Mutations at the interface between a minibinder and the toxin RelE

The target, toxin RelE from Bacteroidales: MGRFKEDTACCPTLGMSLLLSAKSNTVKIRGAEILNDCCERHADVRTALIKWIQFVSRASWKNHSELKRDFPSADYVGGDRYVFNIRGNRYRLICVAVFFAGRLDIRFIGTHAEYDKINAQTI

The starting minibinder, 76 residues long: LSAREKADYMLDALEDWIENFAKIAEEAKNEGDKEKFREARKLMRLTIRIYYRLAKKFGLKPAKKIYKIYKKWILQ

This is the structural model for those sequences.
């Protein structure tokens, strides 16, 4: 006599299975042209930005806690915005994080001096 | 974020879902899997309806690619 581990196993219906397989969980970056413009102005940032992009594009953040787990030094500054440190503390990158849509929208990247001149909460 | 800005991000995400359902429908058709095709098409229709309703509510312009998918798989 065999006991089924889950004779009432919660296998999704076909419709639910298709819905789950259609959903993308990985972060999609918007506004990448801002990063390219920065690389044209500051050649030393290119490698660090490429690494950041590659990591983020593979991430699947559902909320603040998951983002902070991957980037403990990232700061939430209000207005759905996070500030990342790029190439150590040389550059600050501001993104709007839209967890429900799986999007990270680039709003700004610059040096500390450039960052001090903008309003991180609204840019 | 404003409600309109949130809706815009949501439309962008729904476009991905619709495109993925279209891929699933095409695969099912090529495999002769009638049940999978029917279900994928049903989900596609529902998701497209939500997409257009949301776009209309916030005065956002729907992407032309979504109409092409709707025409190919739903209006046929």
């Amino acid at each position: 006599m065999g006991r089924f581990k889950e004779d009432t196993a919660c296998c999704p219906t076909l419709g639910m299975s298709l819905l789950l397989s259609a959903k993308s969980n990985t972060v999609k970056i918007r506004g990448a042209e801002i990063l390219n413009d920065c690389c044209e102005r500051h050649a030393d940032v290119r490698t660090a930005l490429i690494k950041w992009i590659q990591f983020v594009s593979r991430a699947s953040w559902k909320n603040h806690s998951e983002l902070k787990r991957d980037f403990p030094s990232a700061d939430y500054v209000g207005g759905d915005r996070y500030v990342f440190n790029i190439r150590g503390n040389r550059y600050r990158l501001i993104c709007v994080a839209v967890f429900f849509a799986g999007r990270l929208d680039i709003r700004f990247i610059g040096t500390h001096a450039e960052y001090d001149k903008i309003n991180a909460q609204t840019i | 974020l404003s409600a309109r800005e949130k809706a815009d991000y949501m439309l962008d995400a729904l476009e991905d879902w619709i495109e993925n359902f279209a891929k699933i429908a095409e695969e099912a058709k090529n495999e002769g899997d009638k049940e999978k095709f029917r279900e994928a098409r049903k989900l596609m229709r529902l998701t497209i309806r939500i997409y257009y309703r949301l776009a209309k509510k916030f005065g956002l312009k729907p992407a032309k690619k979504i109409y092409k998918i709707y025409k190919k798989w739903i209006l046929q």

All structures and outcomes here are computed predictions, and none is a laboratory measurement.

The site on RelE has a helical part, where L14, G15, L18, L19 and A22 form a largely nonpolar surface. Its strands present the charged K28, R30, R103, D105 and R107, with the hydrophobic V96, V98, F100 and A101 nearby.

On the binder's first helix, D8, D12 and D16 form salt bridges with the strands, Y9 lies against them, and W17, N20 and F21 meet the region around target A22. The second helix covers target L14, G15 and L18. Each step mutates the reference, meaning the best binder so far, and is compared with it.

Step 1 combines L1R and D16S, and ranks far worse than the starting design. Binder L1 rests against target D80 and V96, while D16 pairs with target K28 and R103. Arginine brings charge to a partly nonpolar contact, and serine cannot form the salt bridges. Either could be responsible, but the variant has no reliably modelled position from which to read new contacts.

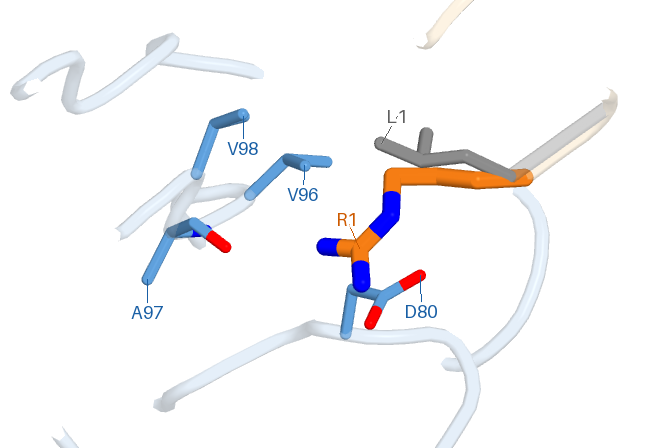
L1R is overlaid on the earlier pose near target D80 and V96, with the old side chain gray, the new one orange and target residues blue. Only one of the repeated predictions is pictured each time, with dashes for its possible hydrogen bonds; the text counts only contacts that most of the models share.

Step 2, with L1M, D8E, D16K and F21L, is predicted to bind far more weakly. No dependable complex emerges, but charge repulsion is a plausible cause, since lysine replaces the aspartate facing target K28 and R103. The other mutations may contribute by altering contacts with target V96, R30, L19 and A22.

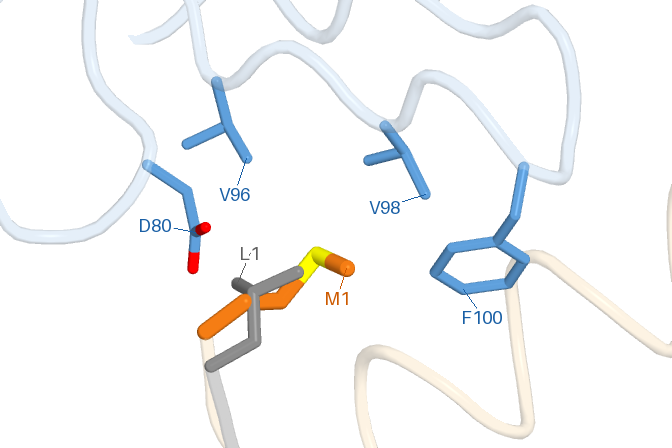
L1M is overlaid on the earlier pose beside target D80, V96 and V98.

In step 3, Y9V and E39L are expected to reduce affinity greatly. Binder Y9 lies against target R30, V98 and R103 and hydrogen-bonds to target D105 and R107. Valine has neither the reach nor the hydroxyl for this role. The placement of the variant is uncertain, and an effect of E39L, next to target L14, cannot be separated out.

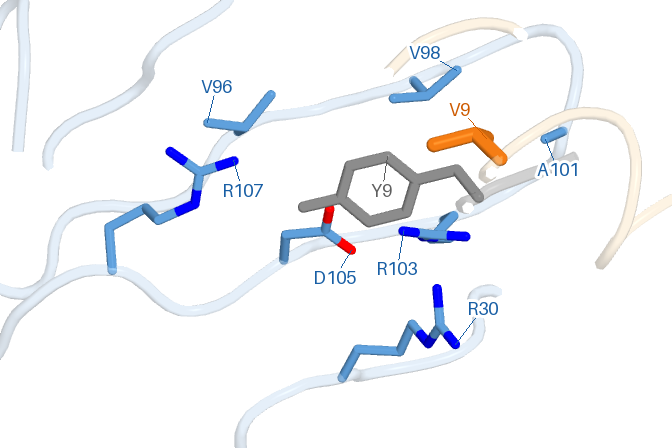
Y9V is shown among target R30, V98, R103, D105 and R107.

Step 4 pairs L1P with Y9N and ranks far below the reference. Asparagine can form hydrogen bonds, but it is probably too short to reach the partners of tyrosine, and it lacks the ring. Proline may also disturb the backbone hydrogen bond from binder L1 to target D80. Both are inferences, since the binding mode is unresolved.

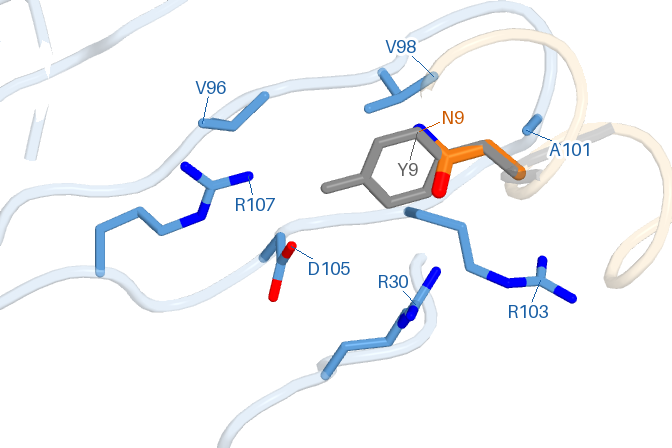
Y9N is superimposed on the earlier pose near target R30, V98, D105 and R107.

Y9E and E35D, in step 5, give a design predicted to bind much worse. Glutamate might seem suited to the surrounding target arginines, but it removes the aromatic surface and would bring negative charge near target D105. E35D shortens a side chain that touches target L14. No trustworthy structure is available to distinguish these effects.

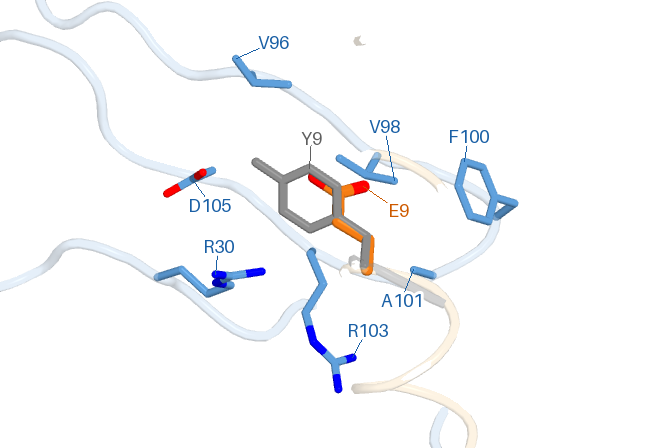
Y9E is placed on the earlier pose with target R30, V98, R103 and D105.

Step 6 introduces A13I, F21H and E39M, and ranks far worse. Binder A13 sits against target A101, where a branched side chain may not fit, and histidine offers a more polar ring to target L19 and A22. Methionine removes a charge beside target L14. The variant cannot be positioned with confidence, so the cause remains open.

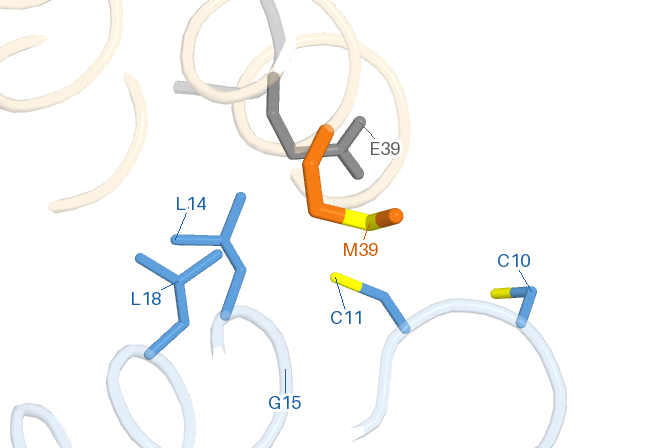
E39M is shown beside target L14, G15 and L18.

In step 7, M10K, D16E and F21M sharply lower the expected affinity. Lysine puts a charge where binder M10 meets target F100, and methionine replaces the flat ring against target L19 and A22. D16E keeps its charge but may shift the salt-bridge geometry. These readings rest on the old contacts, as the new arrangement is uncertain.

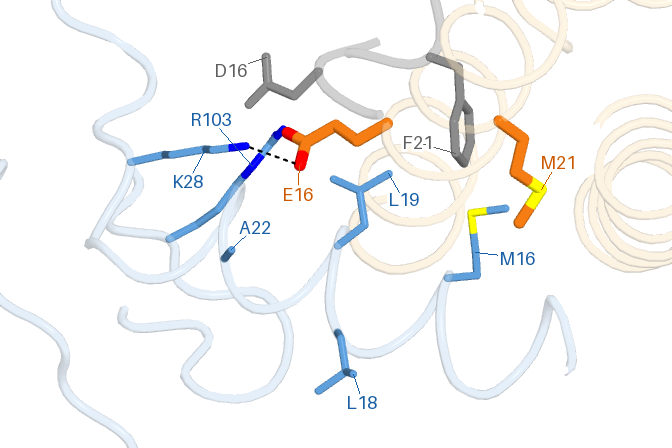
D16E and F21M appear with target L19, A22, K28 and R103.

Step 8 makes W17Y, K42R and Y67F, and is predicted to bind more tightly. Binder W17 touches target L19 and K23, whereas the smaller Y17 touches target A22 and K23. Along the same helix, Y9 exchanges its packing against target R103 for target F100, D12 gains packing against target R103, and D16 reaches target S24. Tyrosine may let the helix settle more favorably. Binder R42 and F67 make no persistent contact with RelE, although they could act indirectly. All three mutations pass into the new reference.

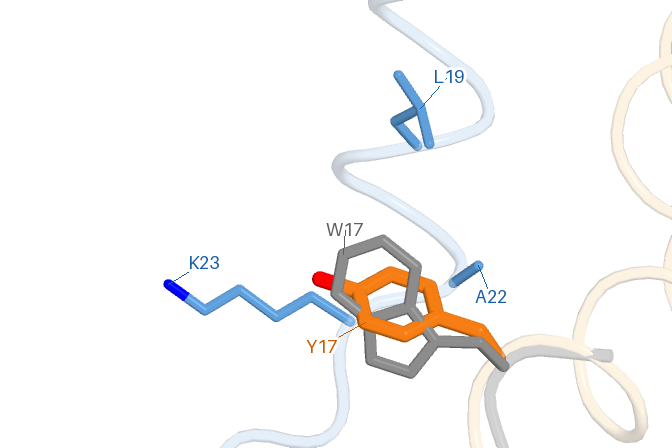
W17Y is shown with target L19, A22 and K23.

With Y9F, D16Q and A40F, step 9 ranks far worse than this new reference. Phenylalanine keeps the ring at binder position 9 but lacks the hydroxyl for target D105 and R107, and glutamine lacks the charge for target K28 and R103. A40F adds bulk where alanine only grazes target L18. Any of these might explain why no convincing complex is modelled.

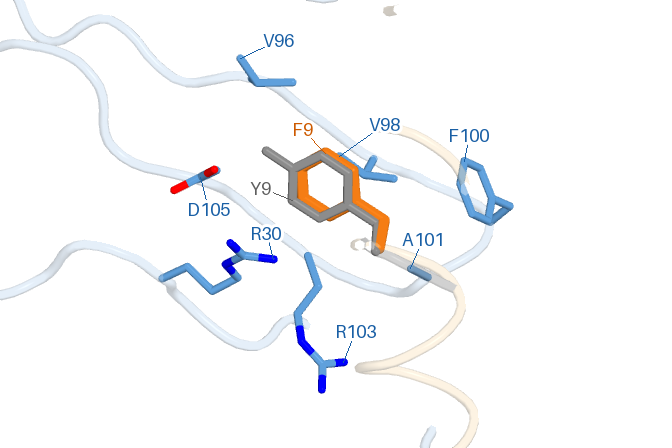
Y9F is overlaid on the earlier pose among target R30, V98, F100 and D105.

Step 10 carries D12S, Y17I, F21L and L46I, and is predicted to bind worse. Binder S12 still hydrogen-bonds to target R103, but the salt bridges that D12 makes to target R30 and R103 are gone. Binder I17 loses target K23, and L21 loses target L18 and L19, leaving both on target A22 alone. Position 46 stays off the interface. Reduced charge pairing and thinner packing probably account for the decline.

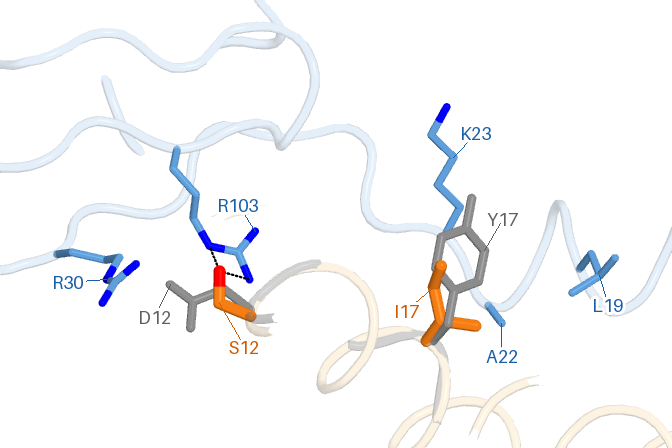
D12S and Y17I appear with target A22, K23, R30 and R103.

Step 11, comprising D12E, E27K and R49M, ranks about level with the reference, which is retained. Binder E12 preserves the salt bridges to target R30 and R103 and the backbone hydrogen bond to the latter, while positions 27 and 49 have no lasting contact with RelE. Position 12 therefore appears to tolerate a longer side chain if it remains acidic.

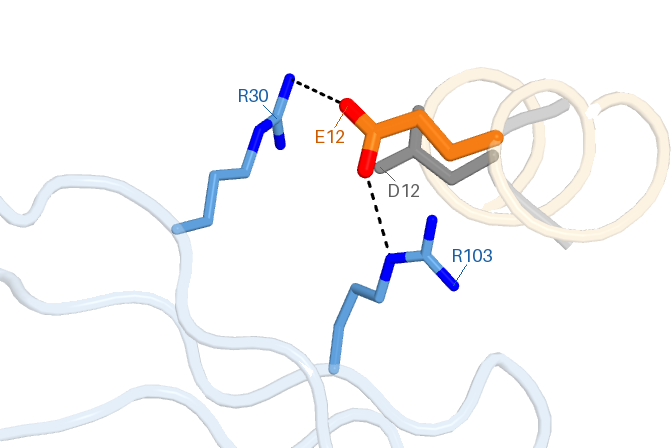
D12E is shown with target R30 and R103.

In step 12, E5R, D8E, A13S and F21L lead to far weaker predicted binding. Binder E5 lies just within reach of target R107, so arginine there could be repelled. The remaining mutations lengthen the partner of target R30, add a hydroxyl beside target A101 and remove the ring against target L18, L19 and A22. Without a reliable placement, none can be singled out.

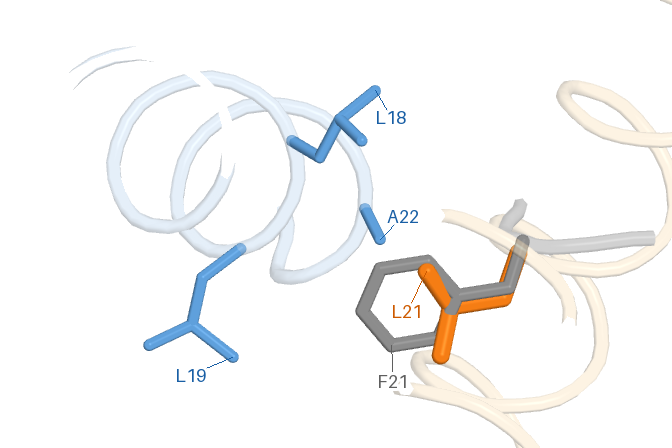
F21L is shown beside target L18, L19 and A22.

Step 13 brings A25M and T47F, which together are expected to enhance affinity. Binder T47 has no regular contact with RelE, but F47 reaches target L19. Binder L43 also gains contact with that leucine as F21 gives it up, and I24 now meets target S21. Since M25 remains off the interface, added hydrophobic packing from the second helix is the likelier explanation, though neither mutation is tested alone. Both are carried forward.

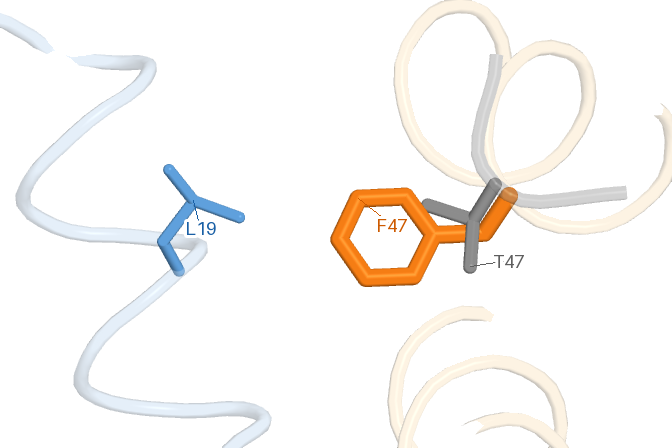
T47F is shown with target L19.

Step 14 combines E39K and W73K, and ranks far worse. Binder E39 spans target L14, G15 and L18, whereas K39 touches only target L14, and a contact gained between binder F21 and target L18 does not compensate. Position 73, on the third helix, makes no sustained contact in either form, but replacing its tryptophan could unsettle the binder's own fold.

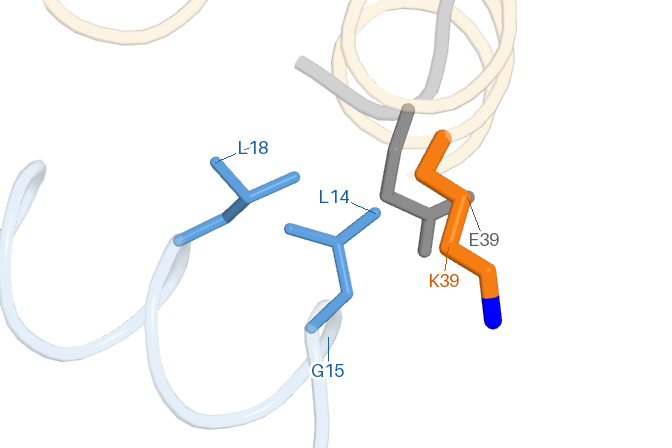
E39K appears beside target L14, G15 and L18.

Y17W and I24K, in step 15, are predicted to weaken binding greatly. The restored tryptophan merely brushes target S24 in place of the tyrosine's contacts with target A22 and K23, and binder K24 loses the hold of isoleucine on target S21 and A22. Further away, binder Y9 leaves target F100, D12 loses its bridge to target R30, and D16 leaves target S24. This spread suggests that the whole first helix is seated less well.

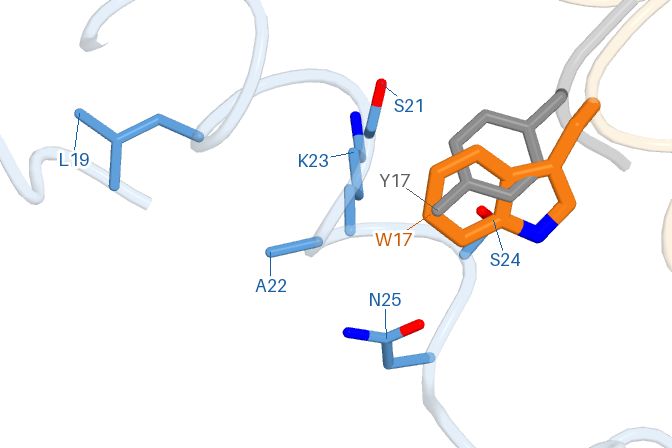
Y17W is shown near target S21, A22, K23 and S24.

Step 16 introduces E35D, R38W, R49M and K71V, and ranks better, becoming the reference. The contacts do not explain the gain: binder D35 has only a marginal contact with target L14, and the other mutated residues do not consistently touch RelE. An effect on the binder's own structure is possible, but cannot be assigned to any one mutation.

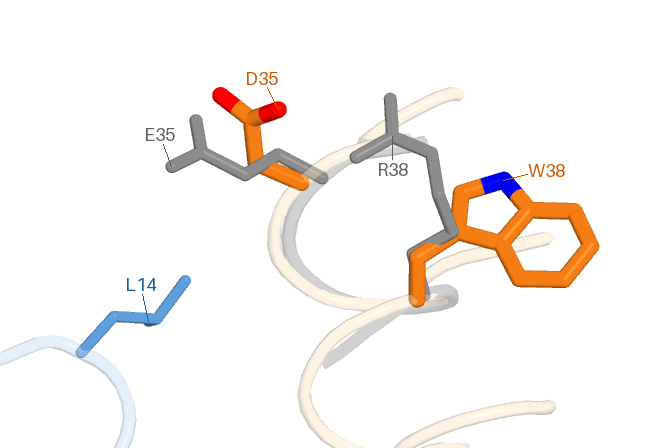
E35D and R38W appear with target L14.

In step 17, Y9K, D12T, D16E and F47L are expected to reduce affinity severely. Lysine replaces the tyrosine with a positive charge near target R30 and R107, and threonine removes the acid paired with target R30 and R103. D16E lengthens another salt-bridging residue, while F47L shrinks the side chain on target L19. The variant has no well-defined position, and the losses may be cumulative.

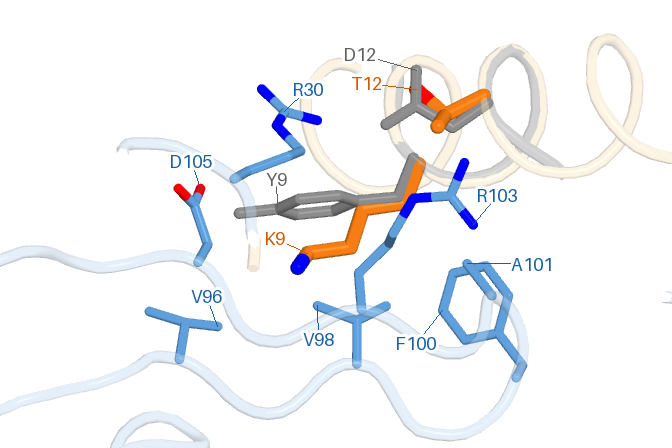
Y9K and D12T are overlaid on the earlier pose near target R30, V98, R103 and D105.

The best design overall is that of step 16: LSAREKADYMLDALEDYIENFAKIMEEAKNEGDKDKFWEARRLMRLFIMIYYRLAKKFGLKPAKKIFKIYVKWILQ

It ranks far better than the start and has a confidently predicted interface. It carries W17Y, K42R and Y67F from step 8, A25M and T47F from step 13, and E35D, R38W, R49M and K71V from step 16.

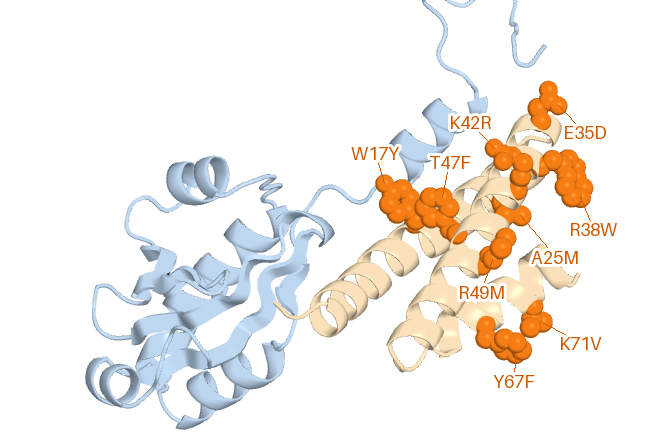
The final complex is shown with the target pale blue, the binder pale orange and side chains that differ from the start as orange spheres.

Against the strands of RelE, the predictions favor a helix bearing a tyrosine and a row of acids. Binder Y9 lays its ring against target R30, V98 and F100 and hydrogen-bonds to target D105 and R107. Binder D8, D12 and D16 complement target K28, R30 and R103, with glutamate apparently acceptable at position 12. Beside them, the nonpolar M10 and small A13 meet target F100 and A101.

Against the helical part, the predictions favor broad packing. Binder Y17, F21 and I24 gather around target A22, whose backbone hydrogen-bonds to binder N20. From the second helix, K36, E39 and L43 cover target L14, G15 and L18, and a large hydrophobic residue, F47, joins L43 on target L19.

The changes to avoid are replacing binder Y9 or D16, neutralizing D12, exchanging F21 for a smaller or more polar residue, and placing lysine at positions 10, 24 or 39. Each appears only alongside other mutations, so these cautions are inferences, best supported at positions 9, 16 and 21, where varied replacements always accompany weaker predicted binding.